Designing a nanobody against HU-beta

The starting design is a nanobody that sits against strands and adjoining loops of HU-beta, a DNA-binding protein from Pseudoalteromonas, and reaches the end of a helix. Every structure and binding outcome here comes from computation, not experiment.

Target sequence: MNKTQLIAHISKDSEITKAQAKRFYDAFVATITKQLYESEIVQLTGFGTFSINYRPERQGRNPKTGQPITIEASLIPTFKPGKALKDICSK

Starting nanobody: QVQLAESGGGLVQPGGSLRLSCSASGGDEPINAMGWYRQAPGKQRELVASIIGYSSRRTNYADSVKGRFTISRDNVEKRVYLEMNNLKPEDTAVYYCNALSRTSSYWGQGTQVTVSS

The two are predicted to dock like this:
């Protein structure tokens, strides 16, 4: 399922136009993106949590030369599924 | 350009306490995360503690310091502390402050912590 198909399903299931569903989808994504840009979390109870994780400085190796390299610390966007979503994949 | 300054290092006996401070100055970009690293002689620099975010403030600790060390961030977003309790000889190292913006990583020059009987 892609973005266009998802919007069509939301439009049908919510009994709204595709244009209205697209506006909601765009605002939803933009809001999450803005919160993560500010290093805040978006906690969607019953679904999951969007957050930024700290990746510490660590040592690695250049795969072509074998030389040690330092991998700089960085911030990584992540999604952590909530219990309800995890339970779909377990018995 | 962000400049970091650490303070609060020193010599303490095993079981003692120290409070490290790191202040950030300069730069126009928000500091999204701050952390403390340490480097003992002959070892690689390792993460001790990190703090992310302004309002949600999420912390992480190395297993070796959990329950003994506490990272905190001032309401003024450009200062971070490391409260170190129940210090052990193994905690002897140079402690470095690290700050991350979205585009850059910054380091202080380090402060020596020595735990010796």
């Amino acid at each position: 399922m892609n973005k266009t198909q998802l919007i069509a399903h939301i439009s049908k299931d919510s009994e709204i136009t595709k244009a209205q569903a697209k506006r909601f989808y765009d605002a939803f994504v933009a809001t999450i993106t803005k919160q993560l840009y500010e290093s805040e979390i978006v906690q969607l109870t019953g679904f999951g949590t969007f957050s930024i994780n700290y990746r510490p400085e660590r040592q690695g190796r250049n795969p072509k030369t074998g030389q040690p390299i330092t991998i700089e610390a960085s911030l990584i966007p992540t999604f952590k599924p909530g219990k309800a979503l995890k339970d779909i994949c377990s018995k | 350009q962000v400049q970091l300054a650490e303070s609060g290092g020193g010599l303490v006996q095993p079981g003692g306490s120290l409070r490290l401070s790191c202040s950030a100055s300069g730069g126009d970009e928000p500091i999204n995360a701050m952390g403390w690293y340490r480097q003992a002689p002959g070892k690689q620099r390792e993460l001790v503690a990190s703090i992310i975010g302004y309002s949600s403030r999420r912390t992480n600790y190395a297993d070796s310091v959990k329950g003994r060390f506490t990272i905190s961030r001032d309401n003024v977003e450009k200062r971070v502390y490391l409260e170190m309790n129940n210090l052990k000889p193994e905690d002897t190292a140079v402690y470095y402050c690290n700050a991350l913006s979205r585009t850059s990583s910054y380091w202080g020059q380090g402060t020596q912590v020595t735990v010796s009987s």

Residues are numbered sequentially along each chain, not by an antibody scheme. The target's Tyr54 lies at the center of the interface, surrounded by the binder's Ala33, Tyr37, Leu47, Ser50, Ile52, Asn98 and Leu100. On one side, the binder's framework meets target Pro56, Glu57 and Gln59. On the other, its CDR loops meet the target stretch from Tyr37 to Ile41. Each design mutates the template, the best design so far.

Q: What does Asn32→His/Ile52→Tyr/Ser55→Tyr, in CDR1 and CDR2, do to the starting design?

A: Predicted binding is essentially unchanged. His32 keeps the hydrogen bond to target Ser39 and trades contact with target Leu75 for Glu38. Binder Tyr52 stays against target Tyr54 and reaches Leu75 instead of Asn53. Tyr55 engages target Glu40, but hydrogen bonds from binder Ser56 and Asn98 disappear. Gains and losses may cancel, and the template stays.

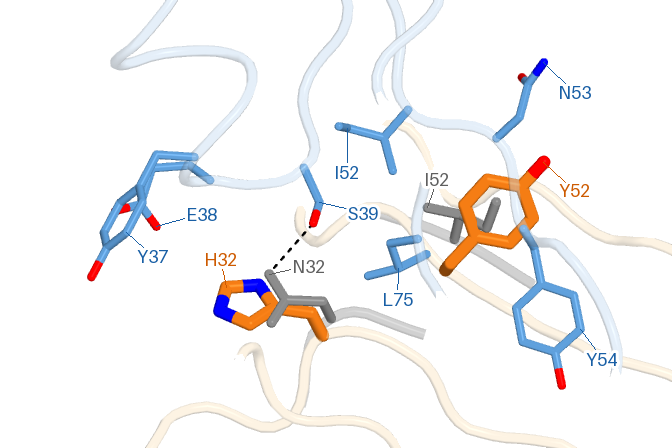
Asn32→His and Ile52→Tyr near target Ser39, Tyr54 and Leu75, with old side chains gray, new ones orange and target residues blue. Throughout, dashed lines are the polar contacts of just the one model drawn; only those that persist from model to model count as bonds in the text.

Q: How does Ala33→Phe/Ser50→Lys/Arg58→Ser fare?

A: It is predicted to weaken binding and is set aside. Originally, binder Ala33 and Ser50 touch target Tyr54, while Arg58 hydrogen-bonds to the backbone of target Ser39 and Ile52. The mutant cannot be placed reliably, so its contacts are unknown. Crowding around the target's tyrosine is one possibility.

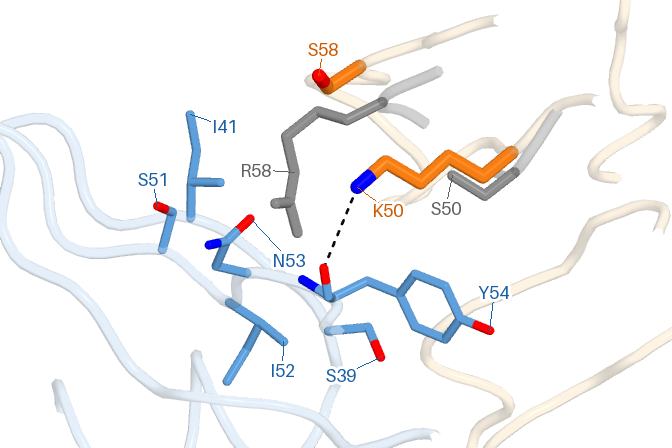
Arg58→Ser and Ser50→Lys near target Ser39, Ile52 and Tyr54.

Q: What happens with Ser56→Thr in CDR2?

A: The mutation is predicted to be neutral and is not kept. Serine hydrogen-bonds to target Glu40, whereas threonine only grazes it. Binder Arg102 also loses its hydrogen bond to target Tyr37. These bonds seem to add little, perhaps because water competes for the same groups.

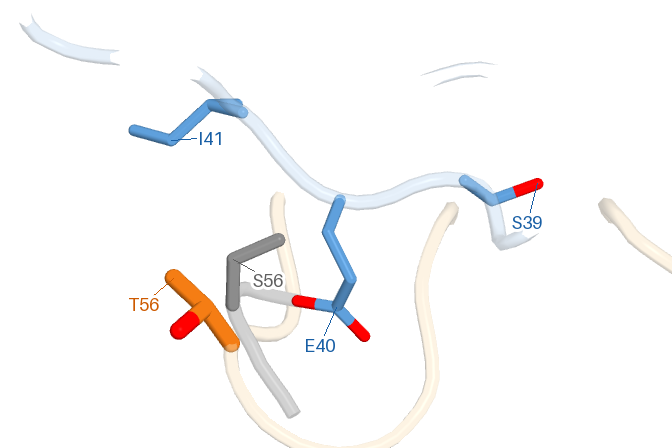
Ser56→Thr beside target Ser39, Glu40 and Ile41.

Q: What about Arg58→Phe, also in CDR2?

A: Predicted binding stays about the same, and so does the template. Phenylalanine cannot make arginine's hydrogen bonds to the target backbone, but it still rests against target Ile41. Binder Ser56 stops bonding to target Glu40, while new packing appears against target Ile52 and Leu75. Nonpolar contact may make up for the polar losses.

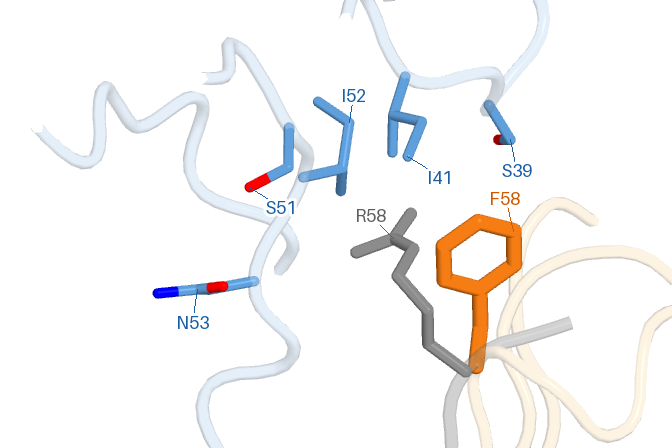
Arg58→Phe near target Ser39, Ile41 and Ile52.

Q: What follows from Arg102→Leu in CDR3?

A: Predicted binding is improved, and this becomes the template. Arginine both hydrogen-bonds to and lies against target Tyr37, at the helix end. Leucine keeps only the packing, and binder Arg58 gains a hydrogen bond to target Asn53. A likely explanation is that leucine covers the aromatic ring without the cost of drawing a charge out of water.

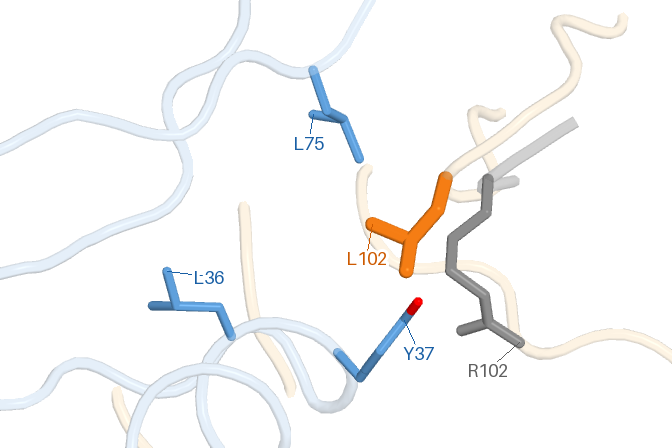
Arg102→Leu near target Leu36, Tyr37 and Leu75.

Q: How does Asn32→Asp/Leu102→Arg compare?

A: The pair is predicted to be deleterious, so Leu102 stays. Arg102 hydrogen-bonds to target Ser39 and the backbone of Leu36 and Tyr37. Asp32 keeps asparagine's bond to target Ser39 but loses the one it makes to the Tyr37 backbone in the template. Either mutation could contribute, though the result again suggests that arginine's hydrogen bonds do not outweigh a nonpolar side chain at 102.

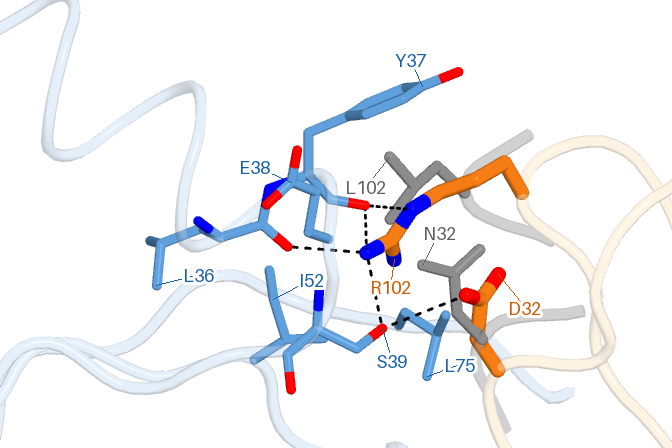
Leu102→Arg and Asn32→Asp near target Leu36, Tyr37 and Ser39.

Q: What does Ala33→Glu/Arg58→His/Leu100→Val bring?

A: Predicted binding is sharply reduced, and the design is dropped. In the template, binder Ala33 and Leu100 both touch target Tyr54 and Leu75, and Arg58 meets target Ile41, Ile52 and Asn53. No dependable arrangement emerges for the mutant. Adding a charge to a nonpolar patch while shortening the leucine could be costly, but the effects cannot be separated.

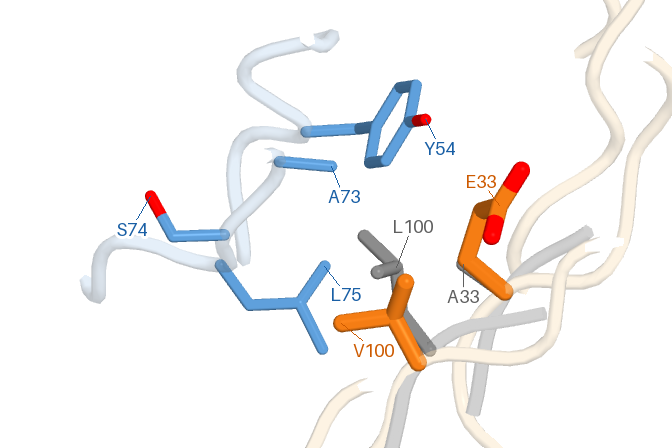
Leu100→Val and Ala33→Glu near target Tyr54, Ala73 and Leu75.

Q: What is the effect of Tyr54→Asn/Ser55→Arg/Leu102→Ser on the binder?

A: These mutations are predicted to weaken binding and are not adopted. Asn54 and Arg55 make backbone hydrogen bonds with target Glu40, which the old tyrosine only brushes and the old serine already bonds to. Ser102 still touches target Tyr37 but offers less nonpolar surface. Hydrogen bonds to target Ser39 and Asn53 are also lost.

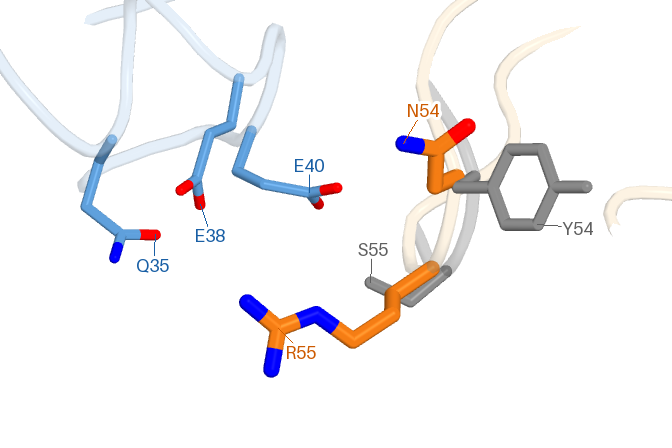
Ser55→Arg and Tyr54→Asn near target Gln35, Glu38 and Glu40.

Q: What does Leu100→Ile do in CDR3?

A: Predicted binding is reduced, and leucine is retained. Leucine fits against target Tyr54, Ala73, Ser74 and Leu75, whereas isoleucine misses Ser74. Binder Ile52 also loses touch with target Asn53, although Ser56 reaches target Ile41. Leucine and isoleucine are the same size but branch at different carbons, so shape appears to matter here.

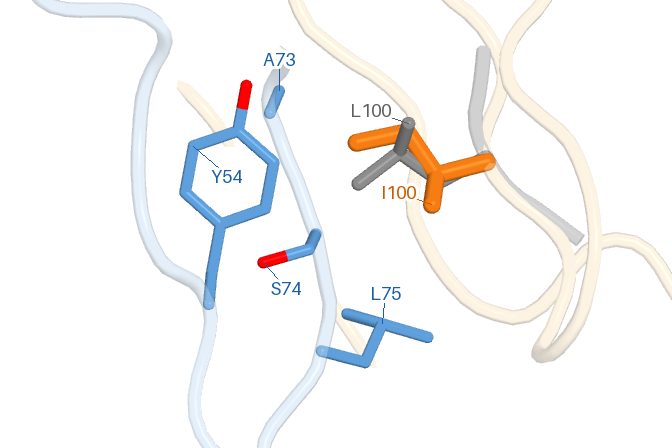
Leu100→Ile beside target Tyr54, Ala73, Ser74 and Leu75.

Q: How does Ser55→Arg/Leu102→Ser fare with the binder's Tyr54 left in place?

A: This pair is also predicted to be deleterious, and the template stands. Arg55 lies along target Glu40 with a backbone hydrogen bond but no salt bridge, and Ser102 still meets target Tyr37. Binder Tyr54 gains a bond to target Glu40 as Ser56 loses one. The earlier decline therefore does not require Asn54. Losing leucine's bulk is a plausible cause, though Arg55 may share responsibility.

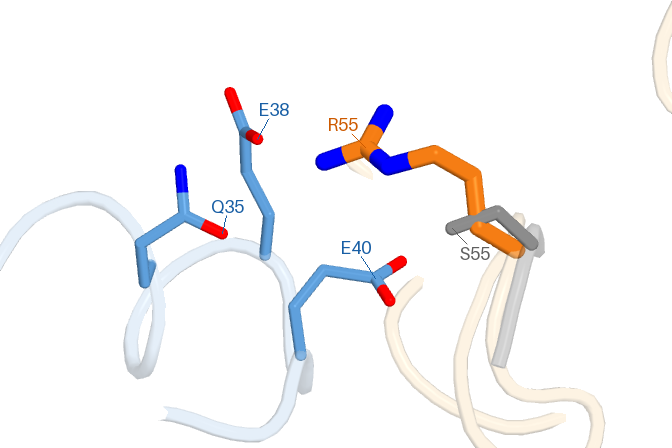
Ser55→Arg near target Gln35, Glu38 and Glu40.

Q: What comes of Pro30→Arg/Ser55→Lys/Ser56→Thr?

A: The combination is predicted to strengthen binding and becomes the template. Proline in CDR1 has no lasting contact, whereas Arg30 just reaches target Tyr37 and Glu38. Lys55 and Thr56 make backbone hydrogen bonds with target Glu40, replacing the serines' bonds. Positive charge near these glutamates may help. Thr56 alone was predicted to be neutral earlier, but no single mutation can be credited.

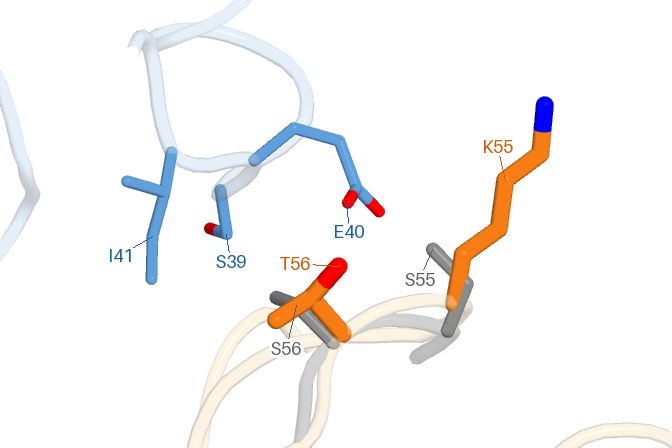
Ser56→Thr and Ser55→Lys beside target Ser39, Glu40 and Ile41.

Q: What happens with Arg57→Gln in CDR2?

A: Predicted binding is about unchanged, so Arg57 remains. Neither side chain makes steady contact with the target, although neighboring Thr56 loses its backbone hydrogen bond with target Glu40. This particular positive charge seems dispensable.

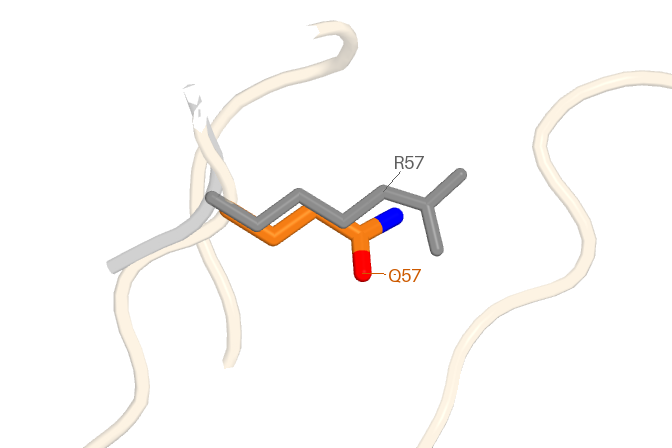
Arg57→Gln, with no target residue close enough to be drawn.

Q: What about Tyr54→Glu/Asn98→Tyr on the binder?

A: The design is predicted to weaken binding and is discarded. Tyr98 in CDR3 keeps asparagine's hydrogen bond to target Tyr54 and adds packing, but binder Ala33, Ile52 and Trp107 lose contacts, hinting that the ring displaces its neighbors. Binder Glu54 only skims target Glu40 and brings negative charge to an acidic patch. Either change could be responsible.

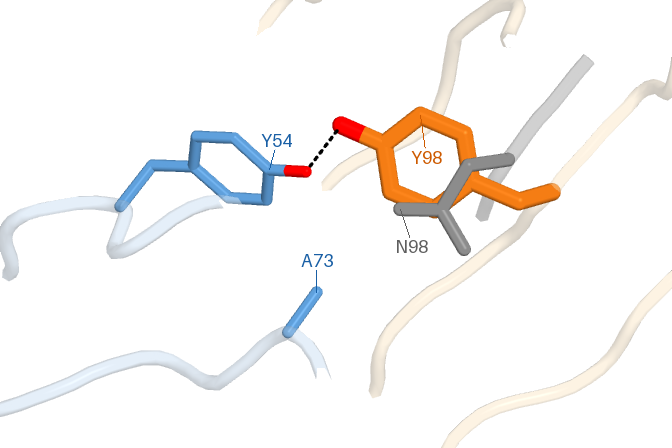
Asn98→Tyr near target Tyr54 and Ala73.

Q: How does Ile31→Leu/Tyr54→Phe turn out?

A: Predicted binding is improved, and both mutations enter the template. Binder Phe54 settles against target Glu38, which tyrosine only grazes, while Lys55 loses its backbone bond with target Glu40. Removing the hydroxyl may let the ring lie closer along the glutamate's carbon chain. Position 31 in CDR1 has no steady target contact before or after, but an indirect contribution remains possible.

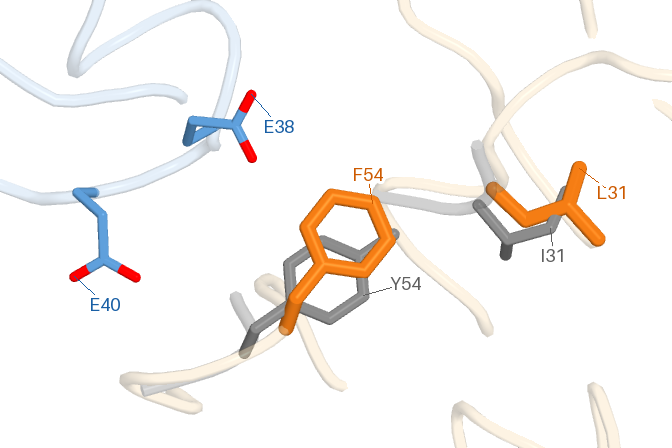
Tyr54→Phe and Ile31→Leu, with target Glu38 and Glu40.

Q: What is the result of Phe54→Ile/Arg57→Gln/Ser104→Arg?

A: It is predicted to be deleterious and is not carried forward. Binder Ile54 loses the ring's contact with target Glu38. Position 57, and position 104 in CDR3, stay clear of the target with either residue. Since Gln57 alone was predicted to be neutral, the missing ring is the leading suspect, though Arg104 is not tested separately.

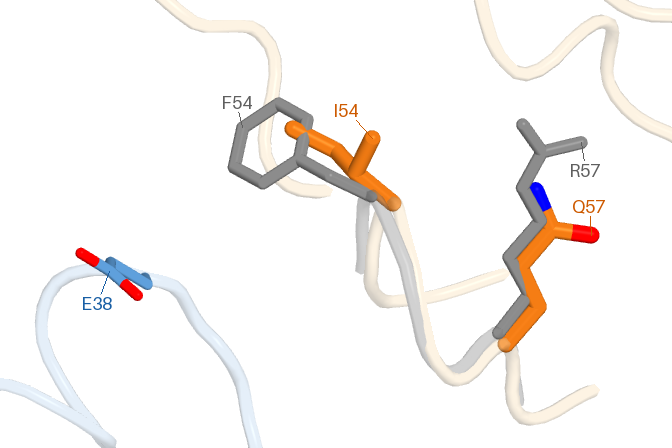
Phe54→Ile and Arg57→Gln, with target Glu38.

Q: And Phe54→Met alone?

A: Predicted binding is reduced, so phenylalanine stays. Methionine makes only glancing contact with target Glu38 and Glu40, and new packing between binder Asn32 and target Ser39 does not compensate. Being nonpolar is apparently insufficient here, and a flat, rigid ring may fit better than a flexible chain.

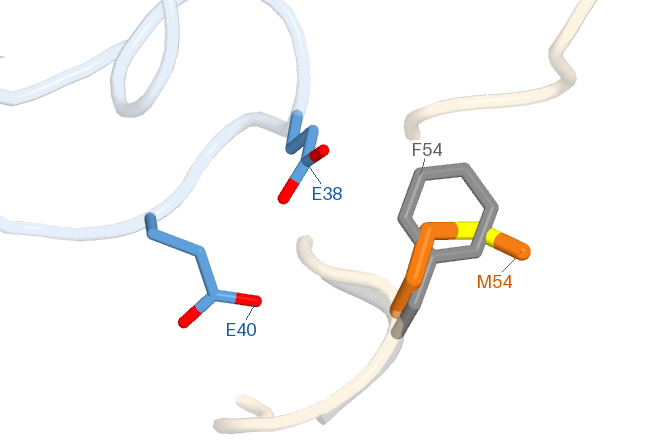
Phe54→Met near target Glu38 and Glu40.

Q: What does Ser50→Phe do in CDR2?

A: It is predicted to be neutral, leaving the template as it is. Phenylalanine touches target Tyr54 as serine does, while binder Asn32, Ala33 and Ile52 lose packing against target Leu75, Tyr54 and Asn53, respectively. The position tolerates bulk, but the ring seems to take over contact from its neighbors without a net gain.

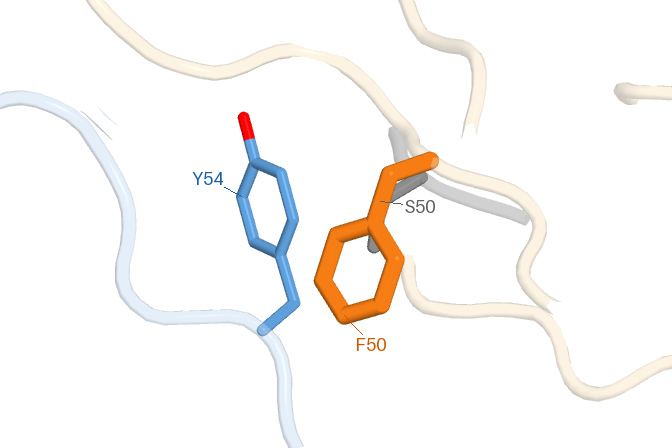
Ser50→Phe beside target Tyr54.

Q: How does Ser50→Asn/Ile52→Asp fare?

A: Predicted binding is greatly reduced, and the design is rejected. Asn50 still meets target Tyr54. Binder Asp52, however, hardly reaches that ring and loses isoleucine's contact with target Asn53, while Arg58 comes away from target Ile41. Replacing nonpolar packing with a charge is the likelier cause, although Asn50 may contribute.

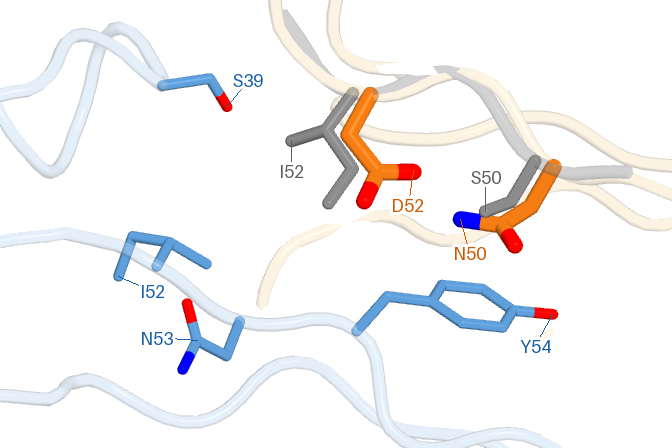
Ile52→Asp and Ser50→Asn near target Ile52, Asn53 and Tyr54.

The best design overall carries Pro30→Arg/Ile31→Leu/Tyr54→Phe/Ser55→Lys/Ser56→Thr/Arg102→Leu. Its predicted binding is much improved over the start, and its interface is modelled with moderate confidence.

Final nanobody: QVQLAESGGGLVQPGGSLRLSCSASGGDERLNAMGWYRQAPGKQRELVASIIGFKTRRTNYADSVKGRFTISRDNVEKRVYLEMNNLKPEDTAVYYCNALSLTSSYWGQGTQVTVSS

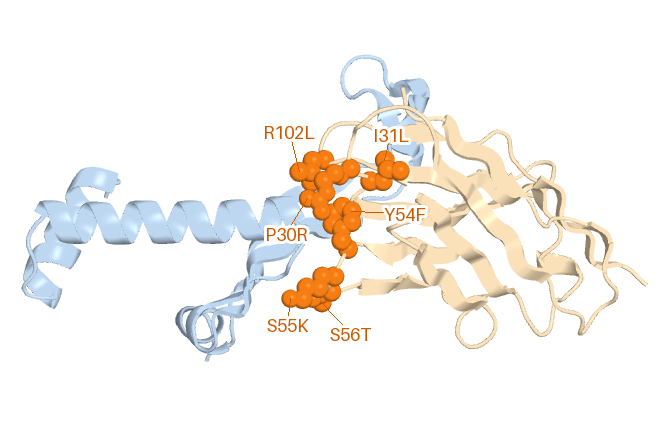
The whole final complex, with the target pale blue, the binder pale orange and side chains that differ from the start as orange spheres.

The predictions favor a close, largely nonpolar fit around the target's Tyr54 and Leu75, with leucine at binder position 100, a small residue at 33 and a hydrophobic one at 52. Binder Tyr37 and Asn98 hydrogen-bond to that tyrosine. In the framework, Leu47 meets target Tyr54 and Pro56, and Arg45 forms a salt bridge with target Glu57, though no design varies them.

Near the target's helix end, the predictions favor leucine at 102 against target Tyr37 and phenylalanine at 54 against target Glu38, with Asn32 bonding to target Ser39. Arg30, which forms a salt bridge with target Glu38 in the final model, is favored as part of a group with Lys55 and Thr56. Binder positions 50, 57 and 58 each tolerate a substitution.

The predictions argue against replacing Phe54 with methionine, or Leu100 even with isoleucine, and against giving up Leu102 for a polar residue. Every design that adds an acidic side chain also has reduced predicted binding, although each carries other mutations. On this surface, well-shaped packing appears to count for more than extra hydrogen bonds.